Scientist: The target is a SUKH-3 domain containing protein from Streptomyces.

Target sequence: MLTEAERREADELLASAGWYPGRDVSDRVPELVRFVVADLAAQECPVALSPAAEEFLKSYGFLDVEFPYDEGRTEHFNTCAKFCDDRAEEIRELSEGLQVPVFPVGWDSIEGGLAVIDPSGRFFYLHHTGFYYLGAELREAVIRLMNGRTEPAEEYYV

Starting minibinder: MDEARIRRRARQLKQNLEVLKRKAKKAGKSDEEAKEILKERLRKAQERSKRYYGEPSMREEEFLELVRVVLSGRDDFEELYVEIRRQ

A model of the two together, with the target as the first chain:
């Protein structure tokens, strides 16, 4: 759960990235989904756009959320998950552990991981050191990534 | 980014690598085998970051030095991480 201060910080980061209440990028979502699905289908990992992922992308897709950083380097969380061309084994493994499908919705330049969302809207994170839980919604995921608060995804396996 | 946040990230990464070291040992893998697996995974992550942003957030040699700190049991992980992130 986020504190009021943490939620306010997340709101400010999203607003700076261009998010606002009522934002709707539904017209751009089919092309993004097509890229994601094609990348994974080519790896024999067919996925389907879940209602949770669809609702997420219609409002929050195509954002580049920038985190405060030193001059000369910028950290990003990007909700345009086009680069799944080598992620099928990780997605398959996570989905098997959770016993639900997951759909890619973003990635970050902080640790180079892929963010995925499950049917209930929970965020998980595929990282080169392991798989992690990022929270129940985007603002929590953003704050956890920015602050380095990761929780093993295994805690949520069935 | 403030120093407290960077240090929290360092402590979390250290903990994650310590868990990985224990899992690798339980699976019968040498430290060198575990390091090679991480190196390959890091290279893939960095290739993706380059496609979007042009430079990785941490260089391969920097990450591997952090891995060596964990594997050797040195106590300077957090200070090294801060040094890397401040450059």
């Amino acid at each position: 759960m986020l504190t009021e201060a943490e939620r306010r910080e997340a709101d400010e980061l999203l607003a700076s990235a261009g998010w606002y209440p009522g934002r709707d990028v539904s017209d751009r979502v089919p092309e993004l989904v097509r890229f994601v699905v094609a990348d994974l289908a080519a790896q024999e990992c067919p996925v389907a756009l879940s209602p949770a992922a669809e609702e997420f992308l219609k409002s929050y897709g195509f954002l580049d959320v920038e985190f405060p950083y030193d001059e000369g380097r910028t950290e990003h969380f990007n909700t345009c998950a086009k680069f799944c061309d080598d992620r099928a084994e990780e997605i398959r493994e996570l989905s098997e552990g959770l016993q639900v499908p997951v759909f890619p919705v973003g990635w970050d330049s902080i640790e180079g991981g892929l963010a995925v969302i499950d049917p209930s809207g929970r965020f998980f994170y595929l990282h080169h050191t392991g798989f992690y839980y990022l929270g129940a919604e985007l603002r929590e995921a953003v704050i956890r990534l920015m602050n380095g608060r990761t929780e093993p995804a295994e805690e949520y396996y069935v | 980014m403030d120093e407290a946040r960077i240090r929290r990230r360092a402590r979390q990464l250290k903990q994650n690598l310590e868990v990985l070291k224990r899992k690798a040992k339980k699976a019968g893998k040498s430290d060198e085998e575990a390091k090679e697996i991480l190196k390959e995974r890091l290279r893939k992550a960095q290739e993706r970051s380059k496609r979007y942003y042009g430079e990785p957030s941490m260089r391969e040699e920097e990450f591997l030095e952090l891995v060596r700190v964990v594997l050797s049991g040195r106590d300077d992980f957090e200070e090294l991480y801060v040094e890397i992130r401040r450059q």

Every structure and every effect on binding here is predicted by computer, not measured.

What happens with R5Y, Y53F and Q87F in the binder?

Colleague: That variant ranks far lower than the starting design, our incumbent. It gives up R5's salt bridge to target E9 and the Y53 hydroxyl, suited to hydrogen bonding with target D64 and N78. Q87 contacts target R73 through its backbone. The variant can't be placed reliably, so no single change can be blamed.

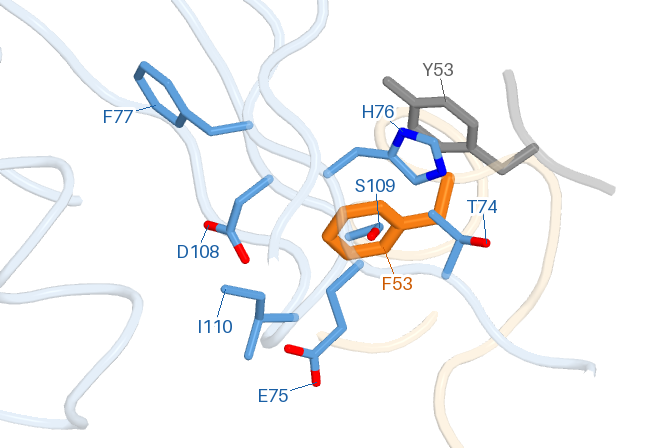
Y53F laid onto the earlier pose, with the old side chain gray, the new one orange, and target residues including H76 and S109 blue. Here and below, any dashes link polar atoms that lie close in one sampled model; only those that persist from model to model count as bonds in the text.

Scientist: What about R8M and L20M in helix 1, with S57D in a loop?

Colleague: Far lower again. M8 can't keep R8's hydrogen bond to target N147, while position 20 still only grazes target T129. D57 gains a salt bridge to target R73 but drops serine's hydrogen bonds to the target backbone at S109 and I110. Binder R5 also loses its contacts, and these losses may outweigh the new charge pair.

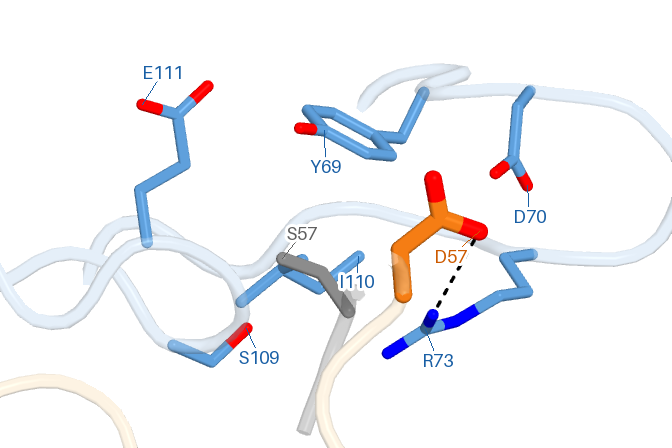
S57D beside target R73, S109 and I110.

Scientist: And R85K alone, in helix 4?

Colleague: It ranks about level, so the incumbent stays. Lysine keeps the charge but loses arginine's salt bridge to target E75 and its hydrogen bond to the target's I110 backbone. New backbone hydrogen bonds from binder K85 and M1 to target Y69 may compensate.

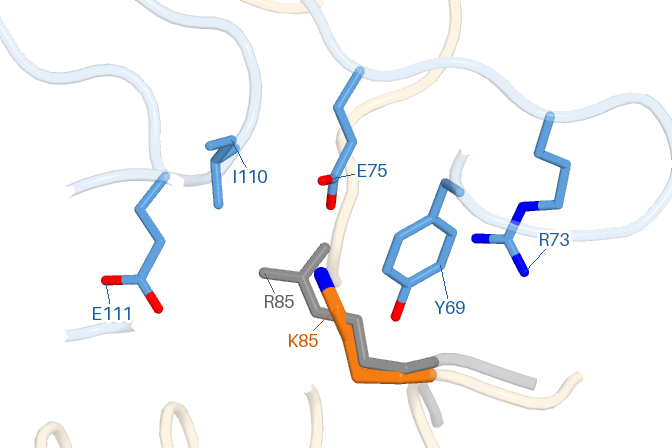
R85K near target Y69, R73, E75 and I110.

Scientist: How do R41Q, L42M and S49Y fare, all in helix 2?

Colleague: Together they rank far lower. Q41 still rests against target H128, but M42 hardly reaches that ring, where leucine packs. The bulky Y49 meets target S109, and binder R9 loses contacts with target I110 and the M146 backbone. Looser packing or crowding could each contribute.

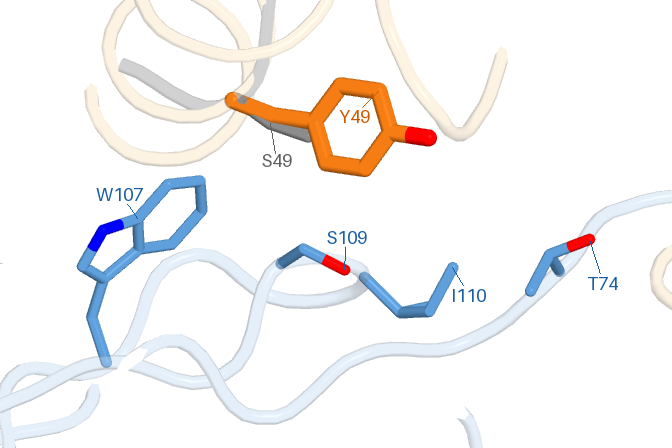
S49Y beside target W107, S109 and I110.

Scientist: Suppose the only change is S57F.

Colleague: The ranking falls a long way. Serine hydrogen bonds to target R73, S109 and I110, whereas phenylalanine ends up against target H128 in a different binding pose. A rigid ring probably doesn't fit where the small polar side chain sits.

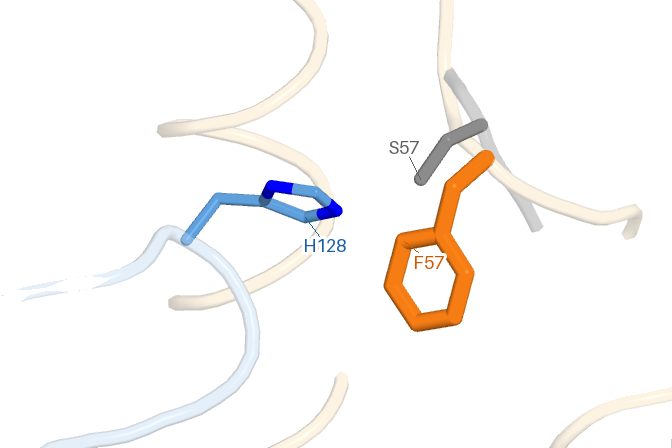
S57F and target H128, with the old binder laid onto the new pose.

Scientist: What does L17H do in helix 1?

Colleague: It ranks far below the incumbent. Leucine lies against target T129, while the more polar histidine finds no lasting partner. Binder L38 and F63 also let go of target T129 and H128, respectively, suggesting that these nonpolar residues hold that loop as a group.

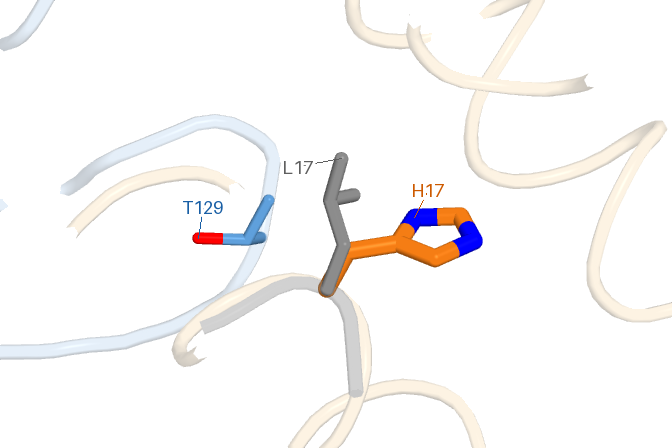
L17H with target T129.

Scientist: And L38F, in helix 2?

Colleague: Also far lower. Phenylalanine loses leucine's contact with target T129, the pose shifts, and binder R9 loses its salt bridge to target E75. Both side chains are hydrophobic, so size or shape is the likely problem.

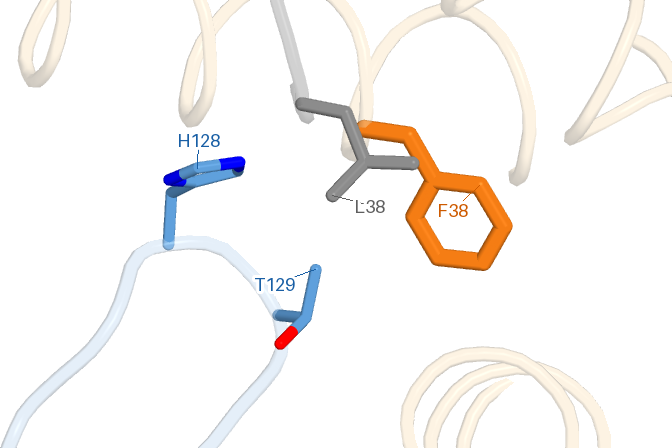
L38F with target H128 and T129.

Scientist: What if L17S, L38R and Y53H come together?

Colleague: That combination ranks much lower. S17 loses target T129, although R38 hydrogen bonds to the backbone there. H53 lies against target S109 and I110 without tyrosine's bonds to target D64 and N78. The binder shifts and its R5 disengages, so the cause may be spread across several sites.

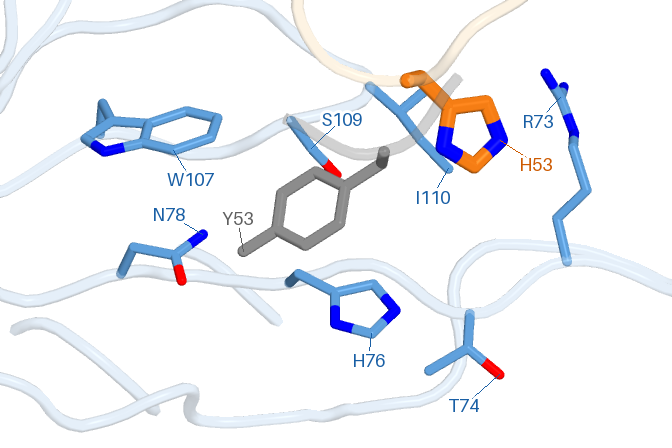
Y53H among target H76, N78, W107, S109 and I110.

Scientist: How about R5L, Y53G and S57M?

Colleague: The rank is essentially unchanged, and the changes aren't kept. L5 loses the salt bridge to target E9, and G53 keeps none of tyrosine's contacts. In a shifted pose, though, flexible M57 settles against target Y69, D70 and I110, and binder I6 reaches target D70. That packing may offset the losses.

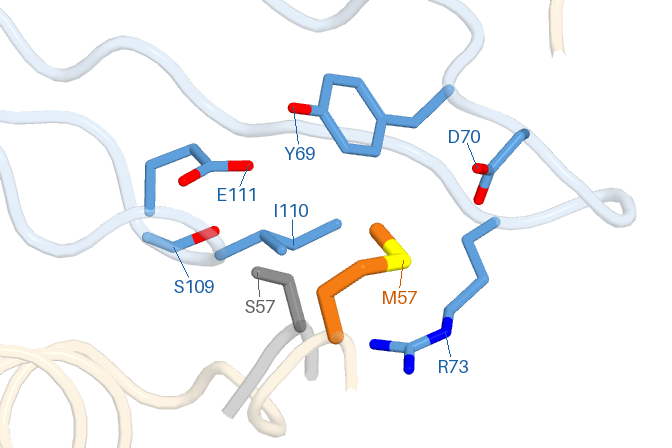
S57M beside target Y69, D70 and I110.

Scientist: Does Q87W, at the binder's C-terminus, matter?

Colleague: It ranks about even with the incumbent, which stays. The backbone hydrogen bond to target R73 goes, and tryptophan merely brushes that residue. This terminal contact seems to contribute little.

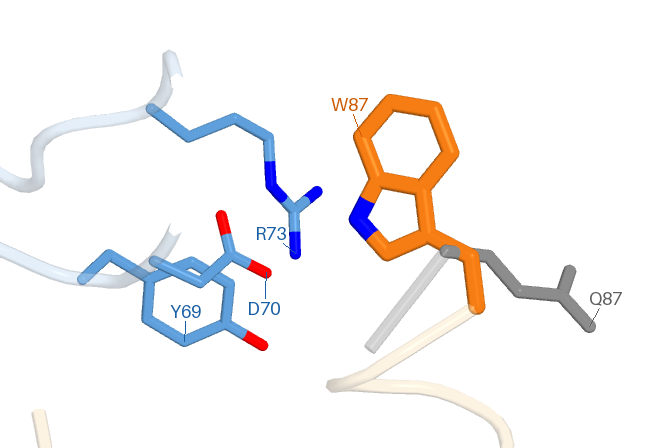
Q87W near target Y69, D70 and R73.

Scientist: What about K23R, Y52R and R85W, on three separate helices?

Colleague: This variant ranks lower. R23 preserves the salt bridge to target E154. R52 keeps target W107 and adds hydrogen bonds, but loses tyrosine's packing against target F83. W85 can't pair its charge with target E75 as arginine does, being neutral, and binder R9 loses its bridge there too. Leaving that carboxylate without either partner may be part of the cost.

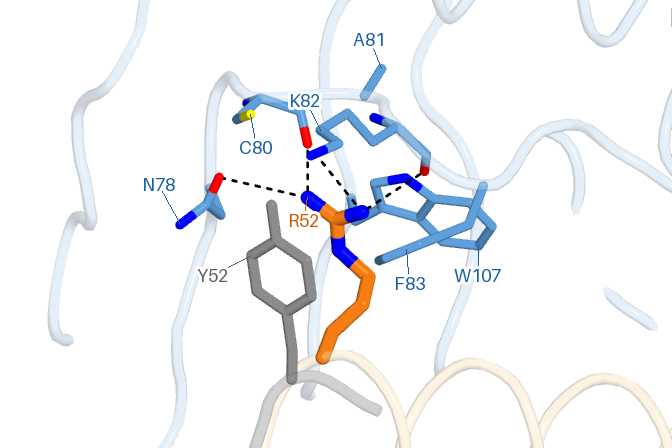
Y52R among target N78, C80, K82, F83 and W107.

Scientist: And R48L and R51K in helix 2, with R86P in helix 4?

Colleague: They rank far lower, with no dependable pose. In the incumbent, R48 and R51 form salt bridges to target D86 and D85, while R86 scarcely meets the target. Leucine removes a charge and proline can disrupt a helix, but these explanations can't be separated.

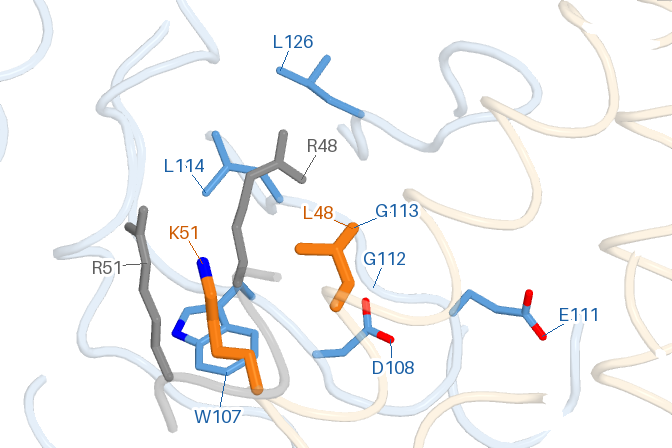
R48L and R51K laid onto the earlier pose, with target W107, D108, E111 and G112.

Scientist: Where does a variant with Q12N, Y53G and F63Y land?

Colleague: Far down the ranking. N12 still hydrogen bonds to target T150, and Y63 in helix 3 keeps target H128 while adding T129. But G53 abandons the target surface around H76 and W107, the pose moves, and binder R5 and R9 lose their salt bridges. Y53G also appears in a level-ranking variant, so its effect may depend on the accompanying changes.

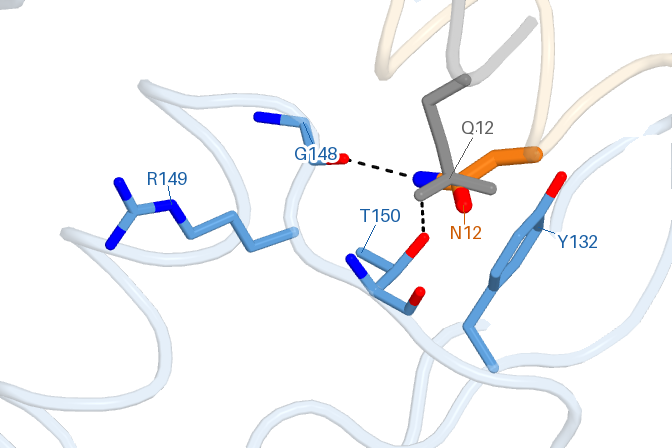
Q12N beside target Y132, G148 and T150.

Scientist: What does L42F do by itself, in helix 2?

Colleague: It ranks higher and becomes the incumbent. Like leucine, phenylalanine packs against target H128, and now binder L38 and A45 do too. An aromatic face suits a histidine ring and probably makes a snugger seat for it.

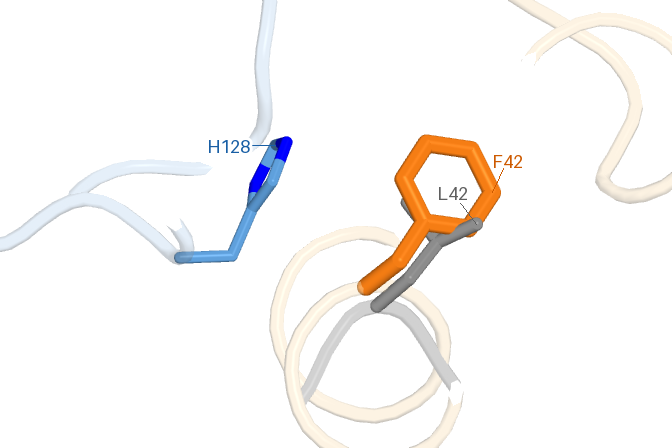
L42F against target H128.

Scientist: With F42 in place, what about R9F and Q12N in helix 1, plus Q46K in helix 2?

Colleague: Those rank lower than the new incumbent. R9 bridges to target E75, lies along I110 and M146, and hydrogen bonds to the M146 backbone. F9 only rests on target G148, in a shifted pose. N12 adds hydrogen bonds, while K46 loses an already marginal contact. Losing arginine's combination of charge and reach is a plausible cause, though it isn't isolated.

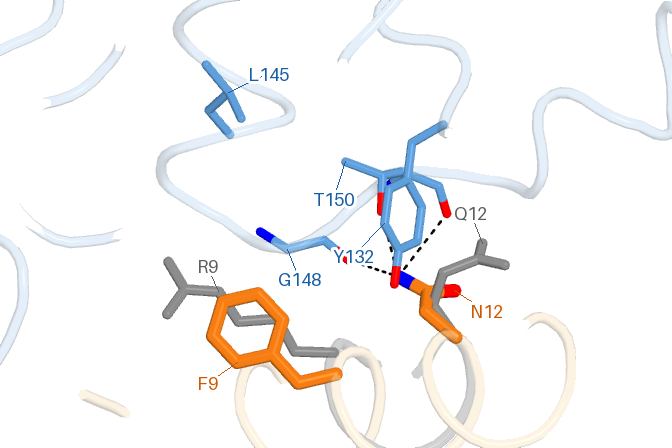
R9F and Q12N with target Y132, G148 and T150, the old binder laid onto the new pose.

Scientist: How about Q12D and N16Q in helix 1, with R48N in helix 2?

Colleague: This one ranks higher, and all three changes join F42 in the incumbent. D12 adds a hydrogen bond to the side chain of target T150. The longer Q16 trades a hydrogen bond with target Y132 for bonds to T129 and T150, while still lying against Y132. N48 keeps arginine's contacts with target W107 and the F83 backbone, without placing a positive charge beside target R87. Better hydrogen bonding and less repulsion may both help, but the credit belongs to the set.

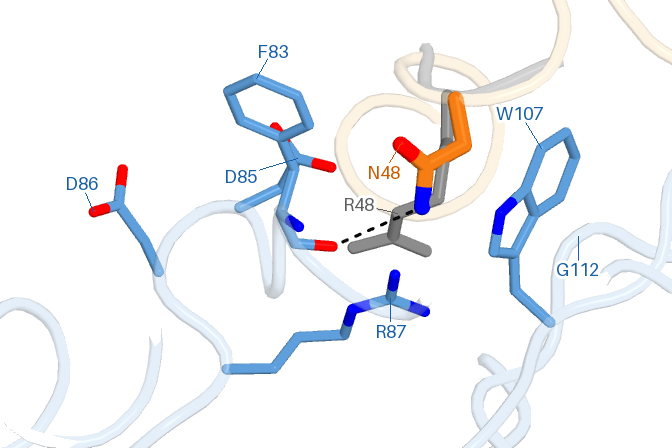
R48N among target F83, R87 and W107.

Scientist: What happens on that background with R5L, Y52Q and the loop change E55Q?

Colleague: The ranking hardly moves, so the incumbent holds. L5 loses the salt bridge to target E9 but packs against target M146 and N147. Q52 touches target W107 as tyrosine does, and Q55 gives up only a faint contact with target R73. The retained packing may be enough.

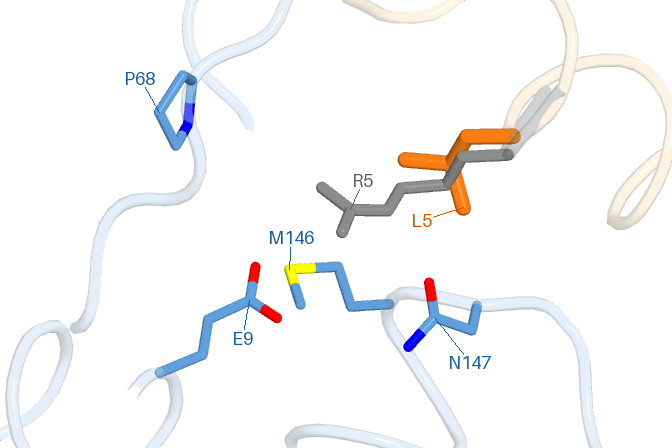
R5L near target E9, M146 and N147.

Scientist: And E55R, F63E and R86E?

Colleague: That variant ranks far lower, and its placement is too uncertain to read contacts from. In the incumbent, E55 and R86 only skim the target, whereas F63 sits against target H128. Replacing that ring with a carboxylate is a reasonable suspect, although either charge reversal could matter too.

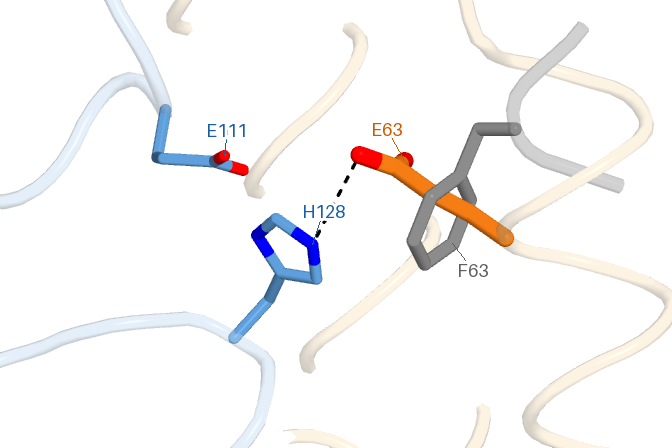
F63E with target E111 and H128.

Scientist: Which design is best overall?

Colleague: The one carrying Q12D, N16Q, L42F and R48N. It ranks far higher than the start, and its interface is predicted with confidence.

Its sequence: MDEARIRRRARDLKQQLEVLKRKAKKAGKSDEEAKEILKERFRKAQENSKRYYGEPSMREEEFLELVRVVLSGRDDFEELYVEIRRQ

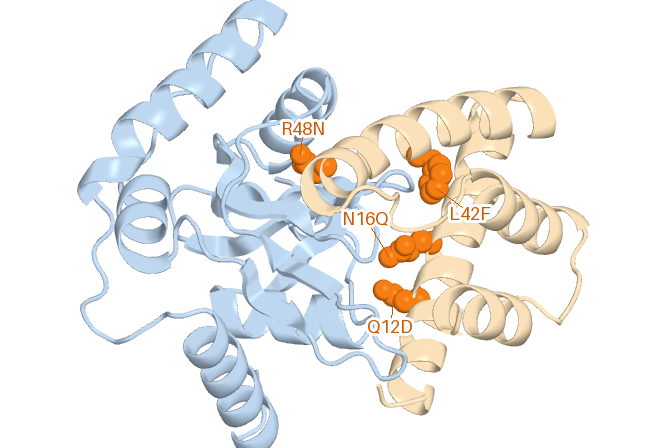
The whole final complex, with the target pale blue, the binder pale orange, and the side chains changed from the start as orange spheres.

Scientist: So what does this target want from a binder?

Colleague: The predictions favor close nonpolar packing around target H128 and T129, supplied by binder L17, L38, F42 and F63. Single changes give the clearest evidence: phenylalanine beats leucine at 42, while leucine beats histidine at 17 and phenylalanine at 38.

Around that patch, they favor hydrogen bonding groups at binder 12 and 16 facing target T150, together with a neutral polar residue at binder 48 near target R87. The best design also keeps binder R9 paired with target E75, binder R51 with target D85, and binder Y53 against target H76 and W107, though none is changed in isolation. Serine suits binder 57, where methionine is tolerated in one combination.

Avoid phenylalanine at binder 57, and be wary of combinations that put a charge at binder 63 or strip target E75 of its salt bridges. Binder positions 5, 85 and 87 look more forgiving, since each can lose a polar contact with little change in predicted binding.